Design review of a minibinder against a Bacillales DUF2577 protein

Target, a DUF2577 domain-containing protein from Bacillales: MSLKQKMLKIAEQAQHASSPVMLVKGEVVSPPPNISVRLKSNSKLVIPSSMIMIAEHLKNHSRQIRVNGGSTNTYEFMDELKSGDKVMVASIQGGQSFFIIDRY

Starting minibinder, 87 residues: SIVHVERTGKLSNGRTLTIYFFTPESEVKKQEKKIEKYTKEVLDTLNELIAKNPGIDIDKVVSALAANAEKLPLGDDLLILPRLPPN

This is the structural model for those sequences.
């Protein structure tokens, strides 16, 4: 079946289908700022940064913490994703974008 | 290592499609003609669908193509992911 014929078949079927969010496992290949993630569901897919959203808790960030009503202290969280990190990824609209939810 | 090549094209409805091609880095140069051929074929096919089906939900079509990327007959070392950003 040719590329065109296969695309036309998929398009016909799509008129009656939904594209649910799919949770897939991945591995960070390169870290931020040019993050890339290899999907376990298809090792030929190494998703580039232009298609990836990262949950804020997986970035380097700071929070102010108050204990027992006292003064606030600033805590720096060095949580940025690194090569080799195993991640759970939400594939949105069949892979139009990918959201990295957390490490596992 | 797997790398990607991007190609963009404008659909007849005014929207811009980006096609991501994934292939091993060692194969990129060998795949260049196929990448150009398939870029044209994808754009032409989507434009044909829009022309013949004025009310078509092109976002659903592109999403379905992306979700079924492994079923597209591009050979063993080339995979595509079409992307159509929101309006």
């Amino acid at each position: 079946m040719s590329l065109k014929q296969k695309m036309l078949k998929i398009a016909e079927q799509a008129q009656h289908a939904s594209s649910p969010v799919m949770l897939v496992k991945g591995e960070v290949v390169s870290p931020p700022p040019n993050i890339s993630v290899r999907l376990k569901s298809n090792s030929k897919l190494v998703i580039p940064s232009s298609m990836i959203m990262i949950a804020e808790h997986l970035k380097n960030h700071s929070r102010q913490i108050r204990v027992n009503g006292g003064s606030t202290n600033t805590y720096e969280f060095m949580d940025e994703l690194k090569s080799g990190d195993k991640v759970m990824v939400a594939s949105i609209q069949g892979g139009q974008s990918f959201f990295i939810i957390d490490r596992y | 290592s797997i790398v990607h090549v991007e190609r963009t094209g404008k659909l007849s409805n005014g929207r811009t499609l980006t096609i991501y091609f994934f292939t091993p880095e060692s194969e990129v140069k060998k795949q260049e003609k196929k990448i150009e051929k398939y870029t044209k074929e994808v754009l032409d096919t989507l434009n044909e669908l829009i022309a013949k089906n004025p009310g078509i939900d092109i976002d659903k079509v592109v999403s379905a193509l992306a979700a079924n990327a492994e079923k597209l007959p591009l050979g063993d070392d080339l995979l595509i992911l079409p992307r159509l950003p929101p309006n």

The site had three parts. The target's N-terminal helix presented Leu3, Met7, Leu8, Ile10 and Ala11 to the binder's two helices and the loop after them. The target stretch from Lys44 to Met51 met the binder's strands, while target Gln93 to Gln96 offered hydrogen bonds to the binder's second helix and C-terminal segment. All structures and effects on binding described here were a prediction model's estimates, presumably sensible but never measured.

Step 1. The mutation K71A, in the binder's second helix, left computed binding about the same. Binder Lys71 had only grazed target Lys6, and the alanine made a hydrogen bond to that residue through its backbone. The long, charged side chain therefore seemed to contribute little. The starting design remained the template, meaning the best design so far and the basis for the next step.

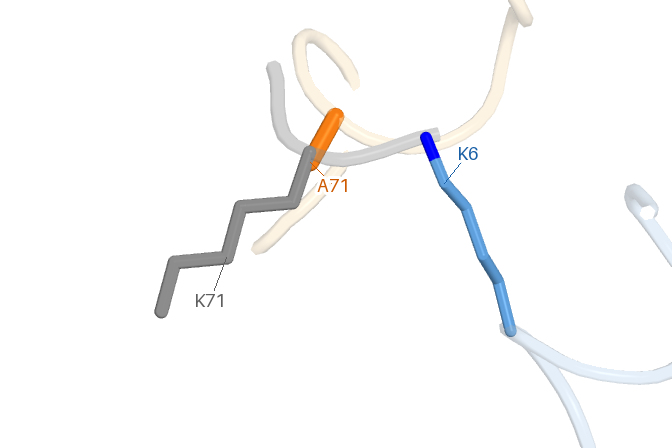
K71A beside target Lys6, with the old side chain in gray, the new one in orange and the target in blue. In every panel, a dashed line is a polar contact in that particular model; the description keeps to bonds found in a majority of the models.

Step 2. With L49D in the first helix and V61A in the second, computed binding went up. Binder Leu49 had rested against target Leu8 and Ala11, whereas Asp49 reached only Leu8. Binder Ala61 kept the valine's contact with target Ala11, and the backbone of binder Asp57 gained a hydrogen bond to target Gln15. Smaller side chains may have let the target helix settle more comfortably, although neither mutation was tested alone. Both entered the template.

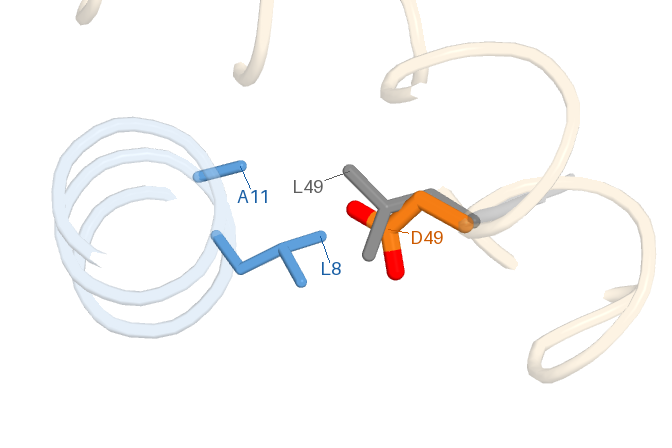
L49D with target Leu8 and Ala11.

Step 3. L46E, in the first helix, sent computed binding far down. Binder Leu46 had lain against target Met7, and the variant could not be placed reliably on the target. The likely cause was the cost of burying a carboxylate against the hydrophobic face of the target helix. The template kept its leucine.

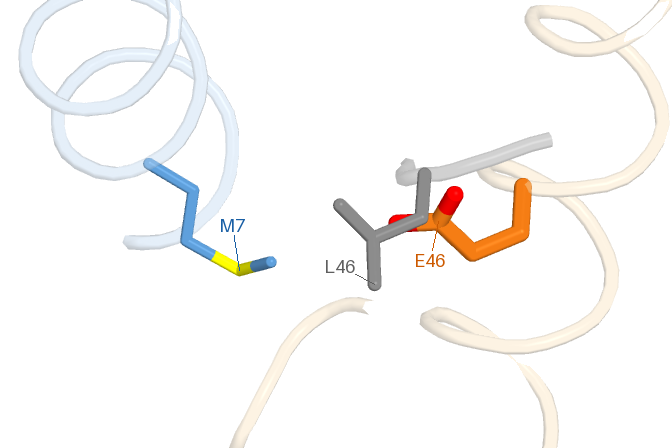
L46E near target Met7, with the variant laid onto the template's pose.

Step 4. H4W in the first strand and D57K in the loop between the helices together brought computed binding down sharply. Binder Trp4 kept the histidine's contact with target Pro48 and added target Ser36, while binder Lys57 preserved the backbone hydrogen bond to target Gln15. Elsewhere, binder Ile2 lost target Lys44 and binder Pro73 gained contact with target Lys6. These modest changes did not explain so large a drop, and the pair was discarded.

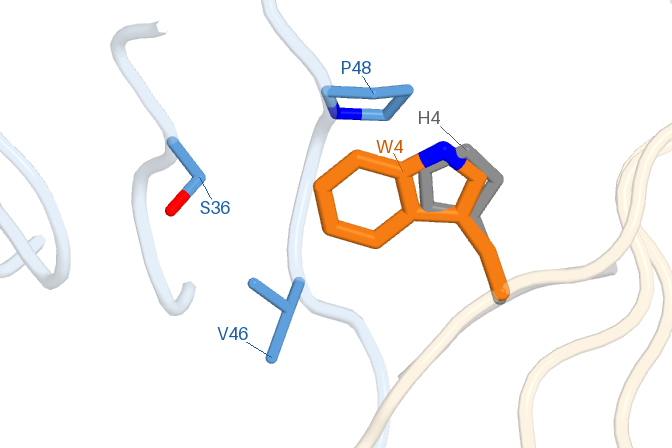
H4W with target Ser36, Val46 and Pro48.

Step 5. After F22E and P82F, in the second and third strands, computed binding rose. Binder Phe22 had covered target Leu45, Val46 and Pro48; the glutamate gave up Pro48 but hydrogen-bonded to the backbone of Val46, as binder His4 now did too. An exposed strand backbone can favor such polar partners. Binder Phe82 lost the proline's backbone hydrogen bond to target Gln96 and only brushed target Met51, Gly95 and Gln96. Binder Ser63 traded its packing against target Gln93 for a hydrogen bond to Gln96, and binder Ile2 and Arg83 lost target Lys44 and Met51, respectively. The credit could not be divided between the mutations, and both were carried forward.

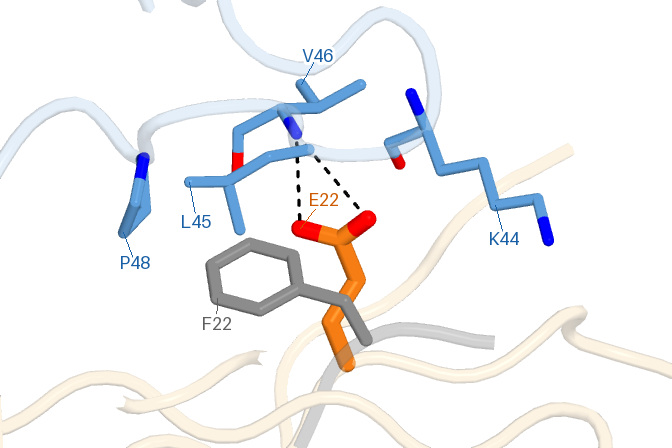
F22E with target Lys44, Leu45, Val46 and Pro48.

Step 6. Combining K71L in the second helix with L79W in the third strand drove computed binding steeply down. Binder Leu79 had nestled against target Lys44 and Leu45, while binder Lys71 scarcely reached target Lys6. No dependable complex emerged for the variant. Since position 71 had tolerated alanine, crowding by the tryptophan was the likelier cause, though harm from the new leucine was not excluded. Neither mutation was kept.

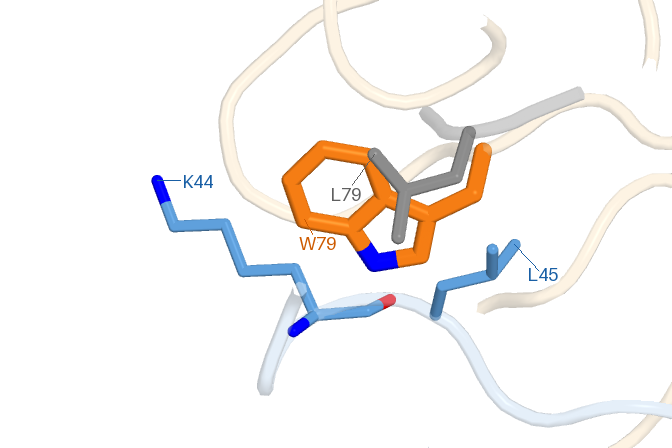
L79W with target Lys44 and Leu45.

Step 7. Under L72M, in the loop after the second helix, computed binding went down. Binder Leu72 had contacted target Leu3 and Lys6; methionine kept Leu3 but exchanged Lys6 for Ile10. Binder Ala64 also lost target Ala14, while binder Lys60 gained a hydrogen bond to the backbone of target Gln15. Both side chains were hydrophobic, so the branched shape of leucine probably fitted better. The template was unchanged.

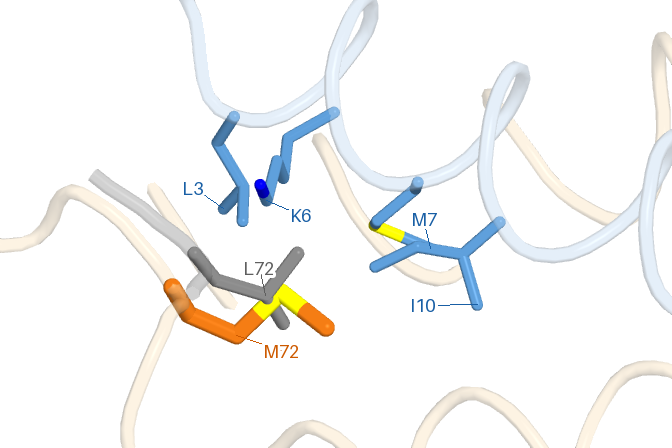
L72M with target Leu3, Lys6, Met7 and Ile10.

Step 8. E22D in the second strand and L84Q in the C-terminal tail lowered computed binding greatly. Binder Glu22 had touched target Leu45 and Val46 and hydrogen-bonded to the latter's backbone, and binder Leu84 had used its own backbone to bond to target Gln96. The variant's placement was too uncertain to show whether the shorter acid or the more polar tail was responsible. Both were dropped.

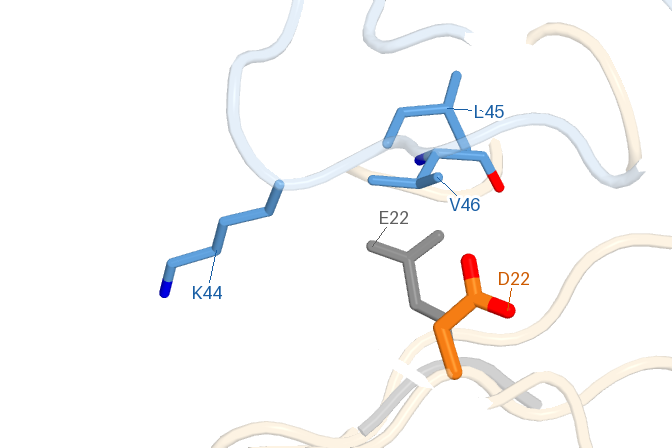
E22D with target Lys44, Leu45 and Val46.

Step 9. L46Y came with the reversion A61V, one in each helix, and computed binding fell a long way. Binder Leu46 and Ala61 had faced target Met7 and Ala11, respectively, and no trustworthy arrangement was found for their replacements. Valine had been accommodated in the starting design, which pointed to the tyrosine as the larger problem. Together with step 3, this suggested that position 46 needed a nonpolar side chain of moderate size. The template stood.

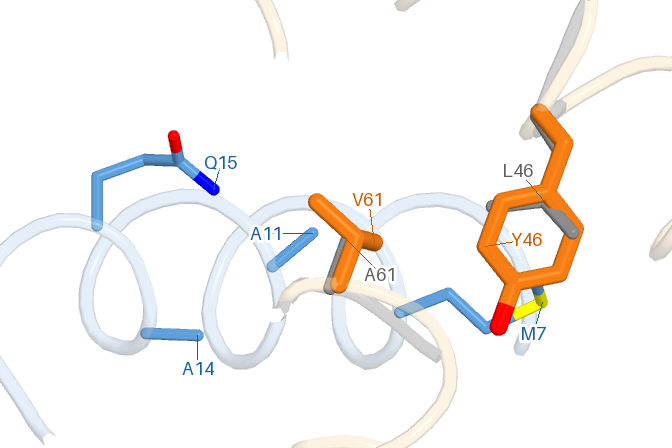
A61V and L46Y near target Met7, Ala11, Ala14 and Gln15, with the variant laid onto the template's pose.

Step 10. L74F in the loop after the second helix, paired with F82Y in the third strand, took computed binding far down. Binder Leu74 had helped enclose target Leu3, whereas binder Phe82 had only skimmed the target. The variant had no well-defined position on the site. A rigid ring may have fitted poorly around target Leu3, but the added hydroxyl at binder position 82 could also have mattered. The pair was set aside.

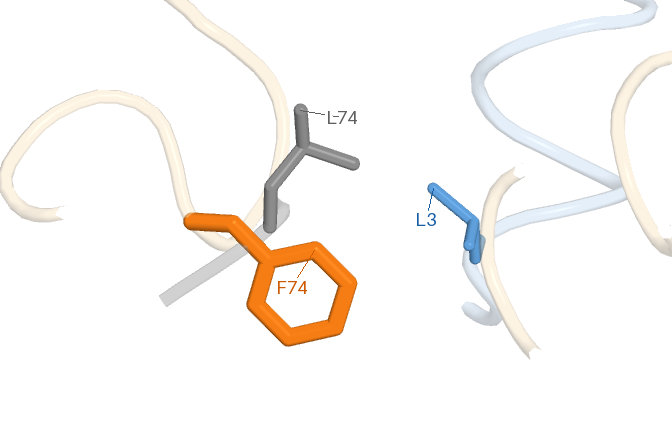
L74F with target Leu3.

Step 11. With L74K in the same loop and L84G in the tail, computed binding dropped heavily. Lysine put a charge where binder Leu74 had met target Leu3, and glycine probably loosened the backbone through which binder Leu84 had bonded to target Gln96. Either could have accounted for the loss, and the modelled complex was too unreliable to distinguish them. Both leucines stayed in the template.

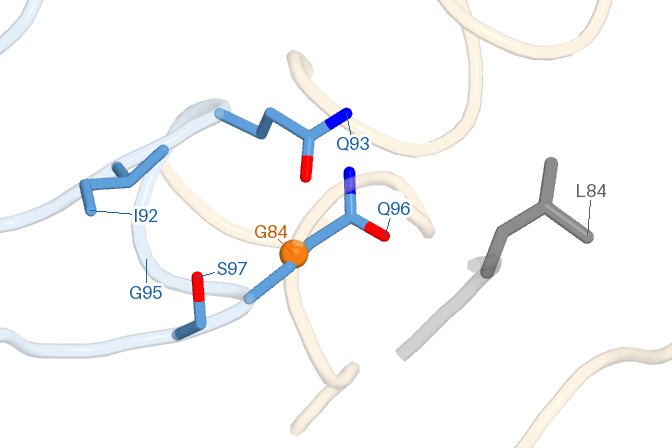
L84G near target Ile92, Gln93, Gly95, Gln96 and Ser97, with the variant laid onto the template's pose.

Step 12. The mutations A67H in the second helix and L79M in the third strand produced a large fall in computed binding. Binder Ala67 had sat against target Gly94, their backbones joined by a hydrogen bond, and binder Leu79 had leaned on target Lys44 and Leu45. The new contacts could not be read with confidence. So close an approach of two backbones plausibly left no room for histidine, although the methionine's share was unknown. Neither was adopted.

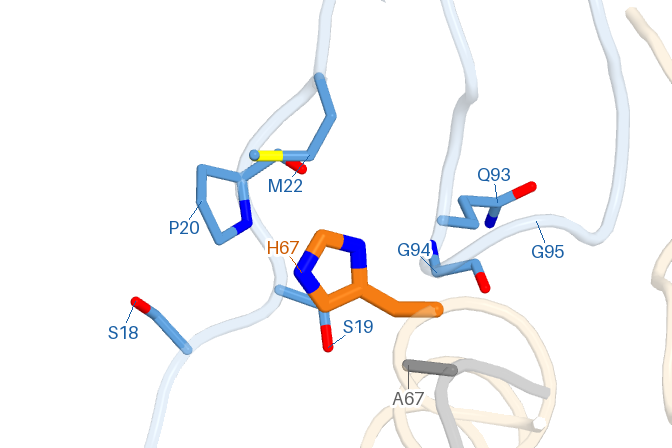
A67H near target Ser18 to Pro20, Met22 and Gln93 to Gly95, with the variant laid onto the template's pose.

Step 13. When L72M was combined with its loop neighbor P73S, computed binding went down steeply. Binder Leu72 and Pro73 had both lain against target Leu3 and Lys6, and the variant found no convincing place on the target. Methionine alone had cost less in step 7, so the serine appeared to add to the damage, perhaps by removing both the proline's nonpolar surface and its restraint on the loop. The template retained its loop.

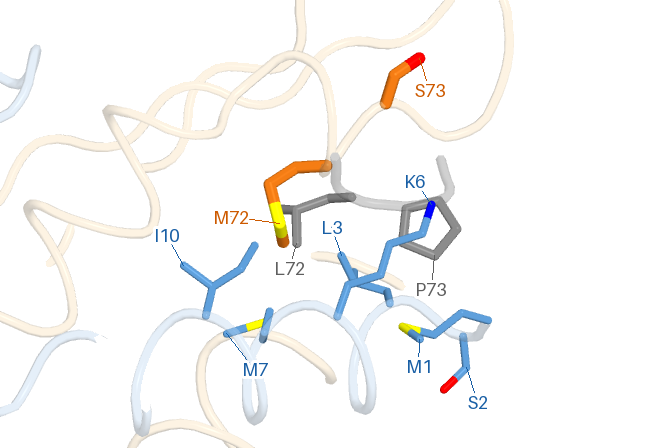
L72M and P73S with the target's N-terminal residues, including Leu3, Lys6, Met7 and Ile10.

Step 14. T45D and A64K, one in each helix, pushed computed binding far down. Binder Thr45 had fitted among target Lys4, Met7 and Leu8, and binder Ala64 had met target Ala14. No reliable geometry was predicted for the variant. Each mutation put a charge into a close, largely nonpolar contact, which probably outweighed any attraction between the aspartate and target Lys4. Neither went forward.

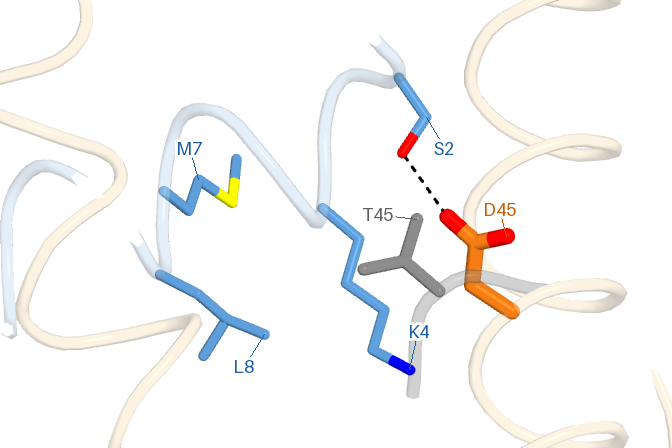
T45D with target Ser2, Lys4, Met7 and Leu8.

Step 15. With A61E and A67V, both in the second helix, computed binding declined sharply. Binder Glu61 still touched target Ala11, but binder Val67 lay against target Gly95 and Phe98, without the alanine's backbone hydrogen bond to Gly94. The whole binder shifted: its His4 left target Val46 and Pro48, its His4 and Tyr20 met target Lys44, and its Lys60 reached target Gln96. As in step 12, extra bulk at position 67 was a plausible cause, though the new charge might also have contributed. The template kept both alanines.

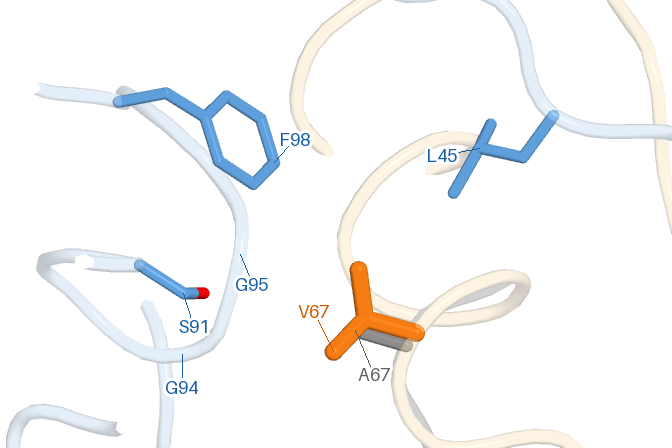
A67V near target Leu45, Ser91, Gly94, Gly95 and Phe98, with the old binder laid onto the new pose.

Step 16. E22S, in the second strand, moved computed binding up. Binder Glu22 had contacted target Leu45 and hydrogen-bonded to the backbone of Val46, whereas serine made only glancing contact with Val46. Meanwhile, binder Leu81 gained a hydrophobic contact with target Ile47. The glutamate's hydrogen bond was evidently dispensable, and a small, uncharged residue may have let the neighboring strand fit more closely. The serine joined the template.

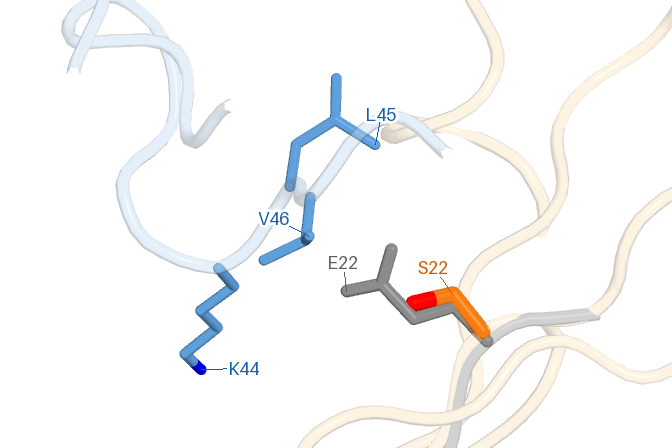
E22S with target Lys44, Leu45 and Val46.

The best design was that of step 16, which differed from the start by F22S, L49D, V61A and P82F. Its computed binding was far higher than the starting design's, and its interface was predicted with confidence.

Final design: SIVHVERTGKLSNGRTLTIYFSTPESEVKKQEKKIEKYTKEVLDTLNEDIAKNPGIDIDKAVSALAANAEKLPLGDDLLILFRLPPN

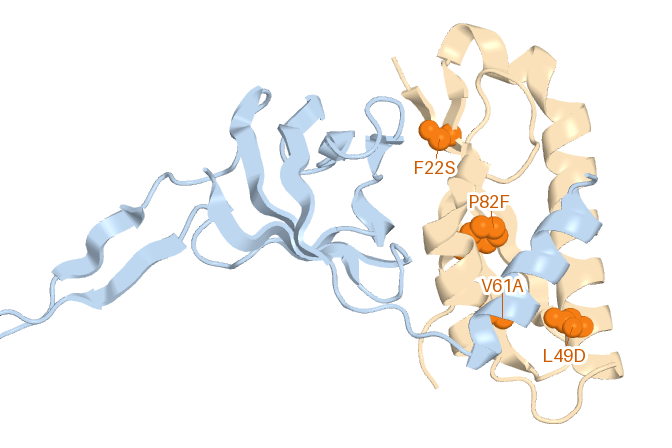
The final complex, with the target in pale blue, the binder in pale orange and the side chains that differ from the start as orange spheres.

Overall, the predictions favored a closely fitted, mostly nonpolar groove around the target's N-terminal helix. Binder Tyr38, Leu72, Pro73 and Leu74 surrounded target Leu3, and binder Val42, Thr45, Leu46 and Leu65 surrounded target Met7. Small residues, binder Ala61 and Ala64, faced target Ala11 and Ala14. Charge was accommodated at the rim, where binder Glu48 formed a salt bridge with target Lys4 and binder Asp49 was tolerated despite lying near target Glu12.

Beyond that helix, the favored design used binder Ser63, Ala67 and the backbone of Leu84 to hydrogen-bond to target Gln93, Gly94 and Gln96. Along target Lys44 to Met51, binder His4 and Tyr20 combined packing with hydrogen bonds, binder Leu79 and Leu81 supplied aliphatic surface, and position 22 did best with a small, neutral serine. The clearest things to avoid, each tested alone, were an acid at binder position 46 and methionine at 72. With less certainty, since the mutations came in pairs, the predictions also argued against charges at binder positions 45, 61, 64 and 74, larger side chains at 4, 46, 67, 74 and 79, and the loss of binder Pro73 or Leu84.